# An antibody Fv against an ACT domain protein

The target is an amino acid-binding ACT domain protein from Oscillospiraceae, or possibly one domain of it. Its site consists mostly of strands and loops, with hydrophobic side chains lying among charged ones.

Target sequence: MTIKQLSIFVENKPGRMSDVTHTLKDGNINIRAITTADSSDFGILRLIVDDTDKAIECLKKADYLVKMTNVIAVTAEDKPGGMAAIMKTLYKANISVEYMYSAFLNPSDVTACLILRVDSNENAIEALTDAGFKLLSADDLAKF

Starting Fv: VH: QITLKESGPTLVKPTQTLTLTCTFSGFNARTSYYRMSWIRQPPGKALEWLASIDDDNEKYYNPSLKSRLTVTKDTSKNQVVLTMTNMDPVDTATYYCARLIPLKGMYWGQGTLVTVSS VL: DIQMTQSPSSLSTSVGDRVTITCRASQDISSMLAWYQQKPGKAPKLLIYDASYLESGVASRFSGSGSGTDFTFTISSLQPEDVATYFCQQLLIETQTFGQGTKLEIK

Folding the sequences together gives this model.
Amino acid sequence: MTIKQLSIFVENKPGRMSDVTHTLKDGNINIRAITTADSSDFGILRLIVDDTDKAIECLKKADYLVKMTNVIAVTAEDKPGGMAAIMKTLYKANISVEYMYSAFLNPSDVTACLILRVDSNENAIEALTDAGFKLLSADDLAKF
Amino acid sequence: QITLKESGPTLVKPTQTLTLTCTFSGFNARTSYYRMSWIRQPPGKALEWLASIDDDNEKYYNPSLKSRLTVTKDTSKNQVVLTMTNMDPVDTATYYCARLIPLKGMYWGQGTLVTVSS
Amino acid sequence: DIQMTQSPSSLSTSVGDRVTITCRASQDISSMLAWYQQKPGKAPKLLIYDASYLESGVASRFSGSGSGTDFTFTISSLQPEDVATYFCQQLLIETQTFGQGTKLEIK
Repeated sequence: MTIKQLSIFVENKPGRMSDVTHTLKDGNINIRAITTADSSDFGILRLIVDDTDKAIECLKKADYLVKMTNVIAVTAEDKPGGMAAIMKTLYKANISVEYMYSAFLNPSDVTACLILRVDSNENAIEALTDAGFKLLSADDLAKF
Repeated sequence: QITLKESGPTLVKPTQTLTLTCTFSGFNARTSYYRMSWIRQPPGKALEWLASIDDDNEKYYNPSLKSRLTVTKDTSKNQVVLTMTNMDPVDTATYYCARLIPLKGMYWGQGTLVTVSS
Repeated sequence: DIQMTQSPSSLSTSVGDRVTITCRASQDISSMLAWYQQKPGKAPKLLIYDASYLESGVASRFSGSGSGTDFTFTISSLQPEDVATYFCQQLLIETQTFGQGTKLEIK
């Protein structure tokens, strides 16, 4: 089970990433997870949102270049060792993690959520499921 | 220094399958976004995009040729591979590998001429 | 798909002349357009990106303008080394499309 990540390409200039978040706010889109990546030529804003189709519409109308990527949302109890167990499971299964970042869950929720971009979604889903980790769906992330 | 080098057969018979490899280097493939594209140019004619694959393994195909094309990558070898089935003399062209930079454009390899004849 | 229509298909002019090439997109692509130079027997080289920005190392006699559907590429004073074919490319959508090219020659 995978979810959709939005990758928005922006100029490497001050304020460009803030402009993206204002566009989403104007479209009434909630951000569930966010991270950035930069290169010498451009920046990338990576987002998980509550309504992917609506977000794409808003962003394209604002002339942003947007790409979708299939990623994995995995949860663990928010206590010592929870995240380390996820990484150990992936390492033992010989799965390369290209990048990862945290999702913003309900403030009263004690569950931690990690967004993963891996070299094989199928292998990672199998390894994480076999190890007893819970994977989140798009519907799960939309309700937070 | 960024390098892109196309390799594969220069002569293919009609109906055979063409396999081309693009070997790339000179950028941080572990941390950088990249999209590698295959584009061909028949002698004296316009450029035609064939297929692309990005670092996330998402694949894109020219709709008019999709049934004949497969693009894959091998990250451990820094390679992108194009397979094109049922070659015909009209497919004679120079085949380019190119790296697409978002918001900018493409940086091209030198290309390899593939001739399709009996 | 987005069709890119380029004109003229060929152009013959003199050293020192101003050269203008146009590219029209079948739909609004904002400023998401690149221009390439392809010299005989060589791969294309990026000259202009985002409709109007000069790639590093490109001579200042090259320029680009436009947005939406209509784009213009200009060489302010043609030099002998500018003999080439010039292409535009849209970068809005995942399917890559190029203009048909403009072959530029010196009289």

Binder residues carry the prefix H: for the heavy chain or L: for the light chain, and target residues have no prefix. Numbering runs sequentially along each chain, without an antibody scheme. All structures and binding effects here come from computation, not experiment.

Each variant is made from the best design so far and compared with it. Its changes are carried forward only if it scores higher.

## CDR-H2 and the rim of the site

What does D to S at position H:54, in CDR-H2, do? It is predicted to impair binding. H:D54 forms a salt bridge with target K67, and the variant cannot be placed reliably on the target. Serine is polar but neutral, so the missing charge is the likely cause.

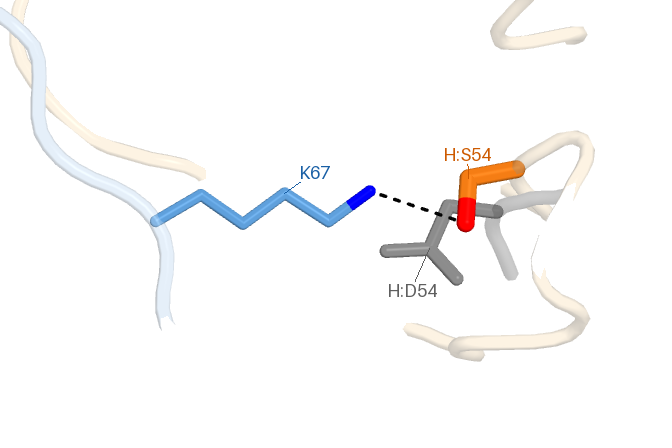
D to S at position H:54 beside target K67, with the old side chain gray, the new one orange and the target blue. Throughout, dashed lines are the polar contacts of just the one model drawn; the text counts only contacts that most of the models share.

How does D to W at position H:56, in the same loop, fare? Computed binding goes down. H:D56 pairs with K67, hydrogen-bonds to T69 and rests against T69 and R117. The new pose is uncertain, but a bulky, uncharged ring probably suits these basic neighbours poorly.

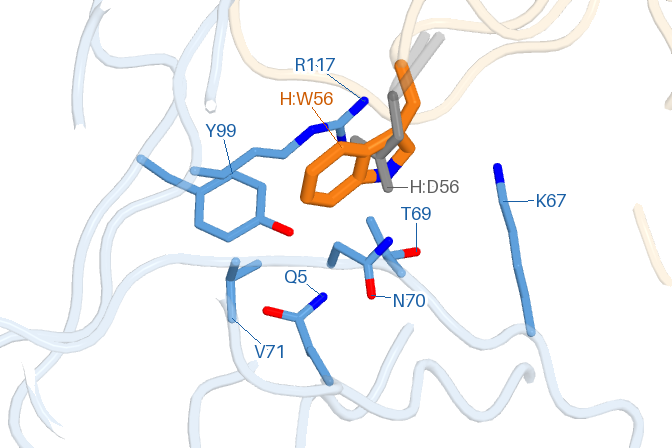
D to W at position H:56, among target residues including K67, T69, Y99 and R117.

What follows from Y to K at position L:53, in CDR-L2? The variant scores above the starting design, and the change is kept. The tyrosine has no lasting target contact, whereas the lysine forms a salt bridge with E11. Its positive charge may also ease repulsion between E11 and nearby L:D50.

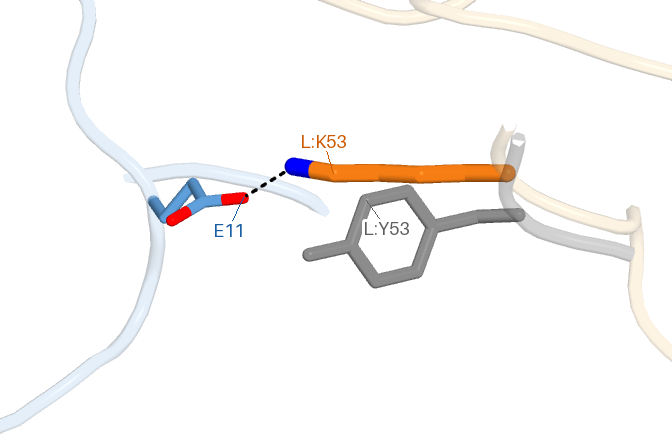
Y to K at position L:53, with target E11.

Does S to E at position H:32, in CDR-H1, make a difference? Computed binding stays about level, so the serine remains. H:S32 makes no steady contact, and the longer glutamate reaches S39. With no salt bridge formed, that touch seems to add little.

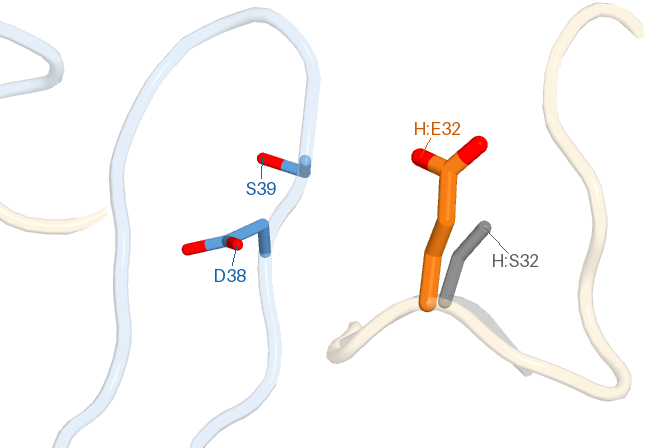
S to E at position H:32 near target D38 and S39, with the old binder laid onto the new pose.

## The strand face and the loops around it

What happens with P to R at position H:102, in CDR-H3? Computed binding drops sharply. The proline lies against the aromatic rings of F9 and F42, and no dependable pose emerges with arginine. A long, charged side chain is probably a poor substitute for a compact, nonpolar ring here.

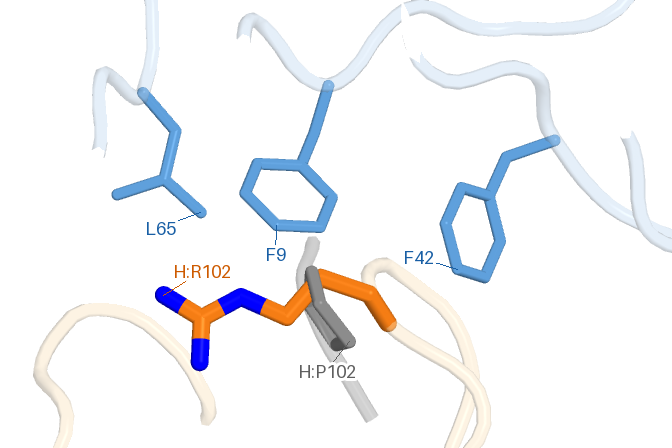
P to R at position H:102, with target F9, F42 and L65.

What if D to S at position H:54 comes with L to V at position H:103? The pair is expected to reduce affinity greatly, and the pose becomes uncertain. Beforehand, H:D54 pairs with K67, while H:L103 nestles against F9, V10, E11 and L65. The shorter valine may add a packing loss to the loss of charge, but it is not tested alone.

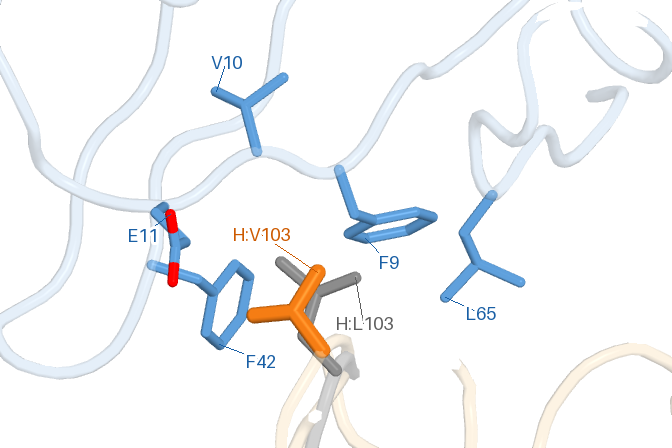
L to V at position H:103, with target F9, V10, E11, F42 and L65.

How does Y to V at position H:33, in CDR-H1, compare? It scores below the best design so far. The tyrosine spans F9, F42, I44 and K67. Valine keeps the hydrophobic partners but no longer touches K67, which suggests that the reach of the ring matters.

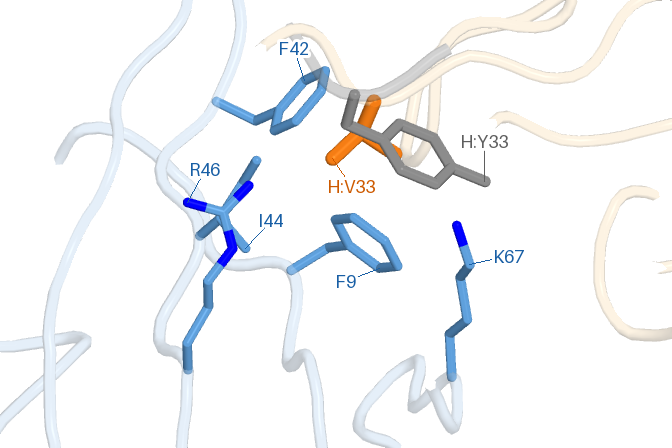
Y to V at position H:33, with target F9, F42, I44, R46 and K67.

And P to V at position H:102? It is predicted to impair binding severely. Valine is small and nonpolar, yet the proline's fit against F9 and F42 gives way to an unreliable pose. Since arginine also fares badly, proline's particular shape, or its restraint on the loop backbone, is probably what counts.

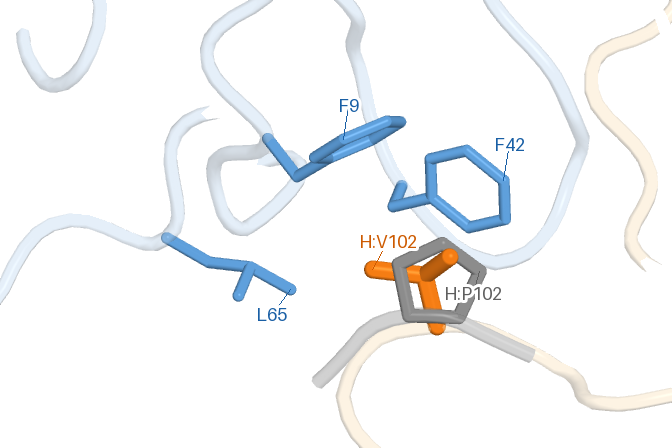
P to V at position H:102, with target F9, F42 and L65.

What comes of T to G at position L:95, in CDR-L3? Predicted binding is essentially unchanged, and the threonine stays. Neither residue holds a contact with the target, so there appears to be little to gain or lose.

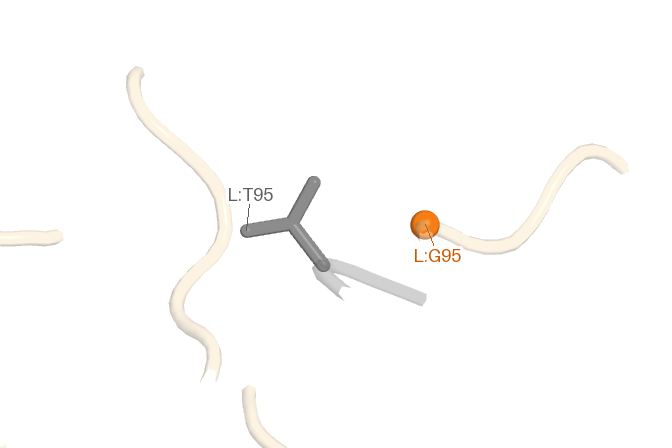
T to G at position L:95, with no target residue close enough to draw.

What is the effect of D to K at position H:54? The variant scores far below the best design so far and has no trustworthy pose. The aspartate lies against K67 and pairs with its charge. Serine only removes that attraction, whereas lysine presumably turns it into repulsion, which would fit the larger loss.

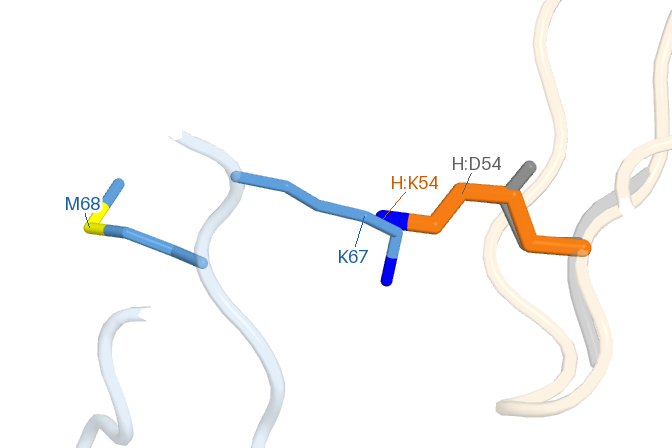
D to K at position H:54 near target K67 and M68, with the variant laid onto the earlier design's pose.

## CDR-L1 and the heavy-chain loops

How do E to D at position H:58 and M to F at position L:32 fare together? They are predicted to improve binding, and both are carried forward. In CDR-H2, H:E58 only grazes N70, while the shorter H:D58 forms a salt bridge with K67. In CDR-L1, L:M32 touches just L65, while the broad ring of L:F32 also covers D63 and Y64. Either change, or both, could account for the gain.

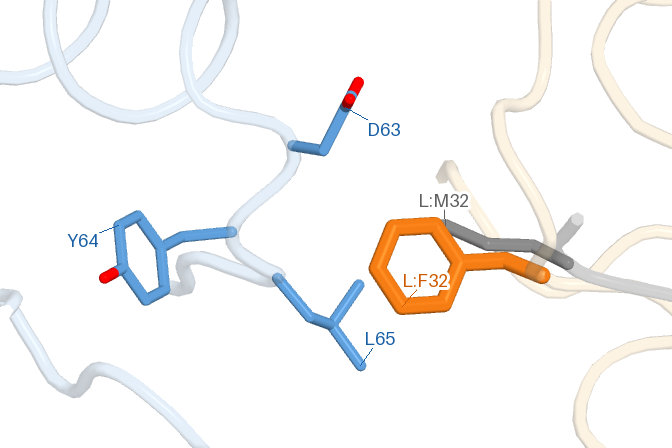
M to F at position L:32, with target D63, Y64 and L65.

What about R to G at position H:30 with K to N at position L:53? The variant scores about the same, and neither change is kept. H:R30, in CDR-H1, brushes V97 and E98, and glycine brushes only E98. The asparagine gives up the salt bridge to E11. Given the lysine's earlier benefit, the contacts do not explain this level result.

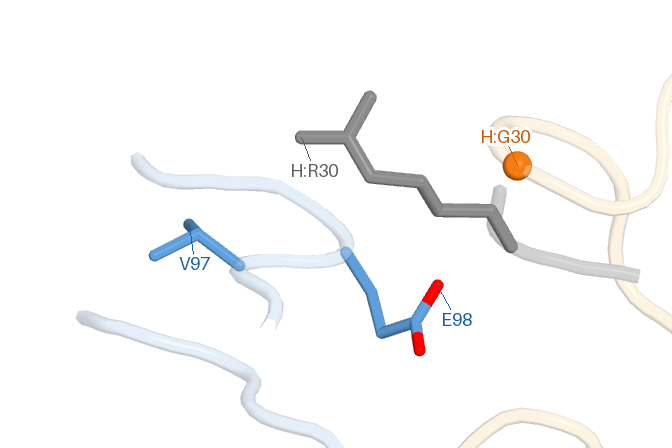
R to G at position H:30, with target V97 and E98.

With H:D58 and L:F32 in place, what does P to R at position H:102 do? Computed binding again falls steeply. The proline still sits on F9 and F42, and the arginine variant cannot be positioned with confidence. The contacts added elsewhere apparently cannot make up for it.

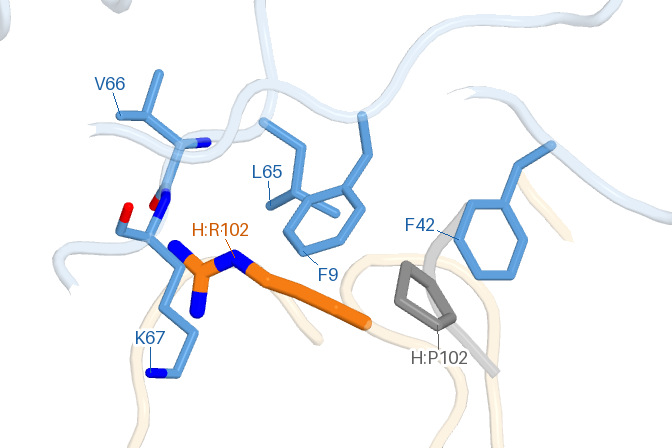
P to R at position H:102 near target F9, F42 and L65, with the variant laid onto the earlier design's pose.

Where does F to A at position L:32 lead? It is expected to reduce affinity. Alanine loses the ring's contacts with D63, Y64 and L65, and the hydrogen bond from L:S30 to D63 goes too, although H:R30 gains one to S96. A large side chain seems useful here, but this does not isolate phenylalanine's advantage, if any, over methionine.

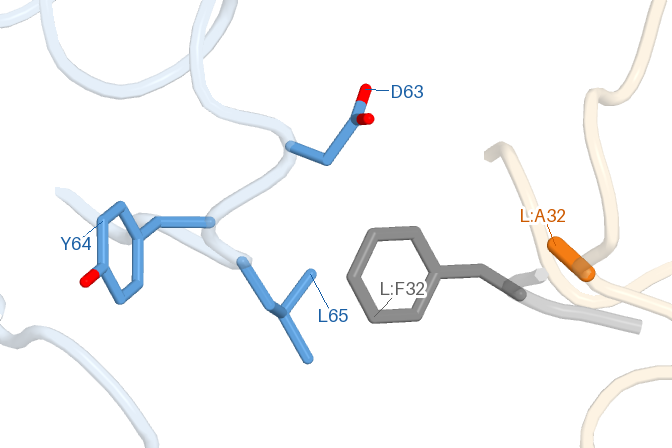
F to A at position L:32, with target D63, Y64 and L65.

## CDR-H2 and the CDR3 loops

What results from D to S at position H:55? Computed binding goes up by a wide margin, and the serine is kept. H:D55 has a backbone hydrogen bond to R117, while H:S55 merely skims E98. Nearby, H:D56 gains a salt bridge with R46, and H:N57 a hydrogen bond to the backbone of D119. Removing a charge from this acidic loop, close to E98, may relieve repulsion and let the neighbours settle better.

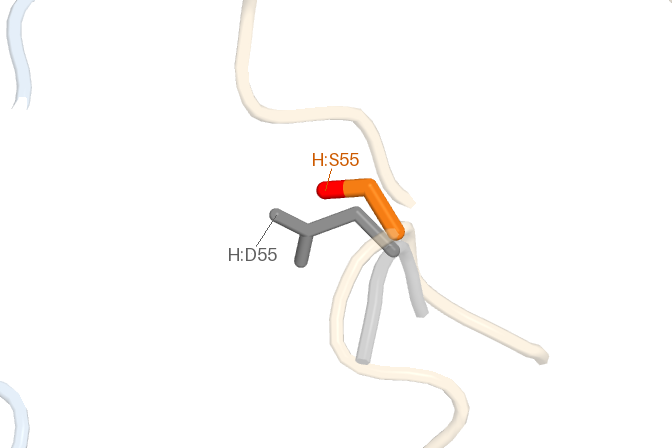
D to S at position H:55, with the old binder laid onto the new pose and no target residue close enough to draw.

How does L to K at position H:103 turn out? It is predicted to impair binding. Leucine contacts F9, V10, E11 and L65, but lysine retains only L65 and forms no salt bridge with E11. H:K104 also loses its pairing with D41, and L:F32 its hold on D63 and Y64, while H:Y33 gains a backbone-to-backbone hydrogen bond with D38. A charge in this largely nonpolar spot seems to unsettle the wider interface.

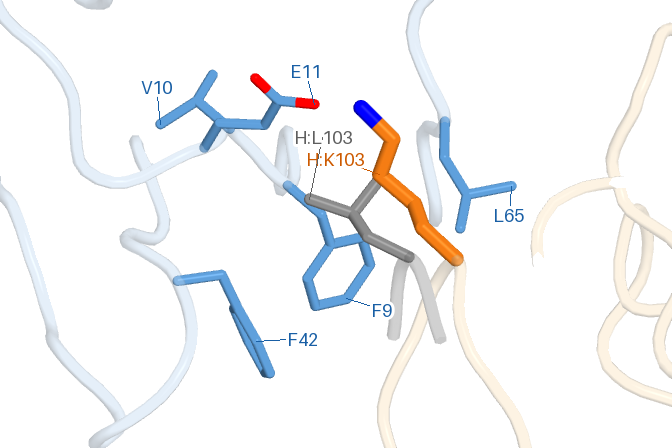
L to K at position H:103, with target F9, V10, E11, F42 and L65.

What does L to S at position L:92, in CDR-L3, bring? The variant scores above the best design so far, and the change is kept. The leucine hardly reaches L65, and serine has no steady contact. In the heavy chain, H:D56 trades its R46 salt bridge, its packing on Y99 and its backbone hydrogen bond to R117 for a salt bridge with R117, a hydrogen bond to Y99 and packing on T69. The benefit may be indirect, since local contacts do not explain it.

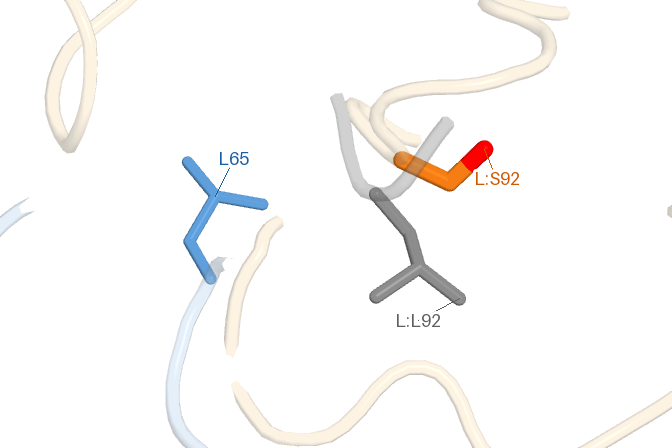
L to S at position L:92, with target L65.

## The whole interface

This last variant is the best overall: VH: QITLKESGPTLVKPTQTLTLTCTFSGFNARTSYYRMSWIRQPPGKALEWLASIDSDNDKYYNPSLKSRLTVTKDTSKNQVVLTMTNMDPVDTATYYCARLIPLKGMYWGQGTLVTVSS VL: DIQMTQSPSSLSTSVGDRVTITCRASQDISSFLAWYQQKPGKAPKLLIYDASKLESGVASRFSGSGSGTDFTFTISSLQPEDVATYFCQQLSIETQTFGQGTKLEIK

It carries H:S55, H:D58, L:F32, L:K53 and L:S92. It scores far above the starting design, and its interface is predicted with confidence.

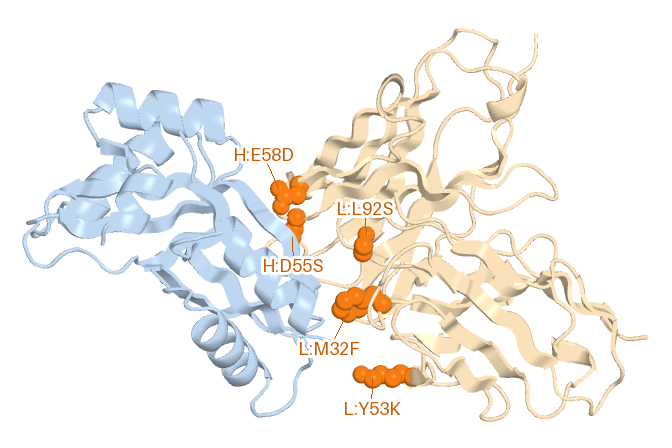
The final complex, with the target pale blue, the binder pale orange and side chains that differ from the start as orange spheres.

The predictions favor nonpolar packing on target F9, F42 and L65: a large aromatic at H:33, proline at H:102 and leucine at H:103. H:I101 and L:I93 add to this surface, though neither is varied. A broad side chain such as phenylalanine at L:32 extends it over D63 and Y64.

Around that core, they favor matched charges. Aspartates at H:54 and H:56, joined by H:D58, gather around K67, and H:D56 also reaches R117. Lysine at L:53 suits E11, although the evidence that it is needed is mixed. H:K104 pairs with D41 and L:E94 with K60, both untested. At H:55 and L:92, a small, neutral serine is preferred.

For predicted affinity, avoid replacing H:P102, shrinking H:Y33 or L:F32, putting lysine at H:103, or removing the acid at H:54 or H:56, especially by reversing the charge at H:54.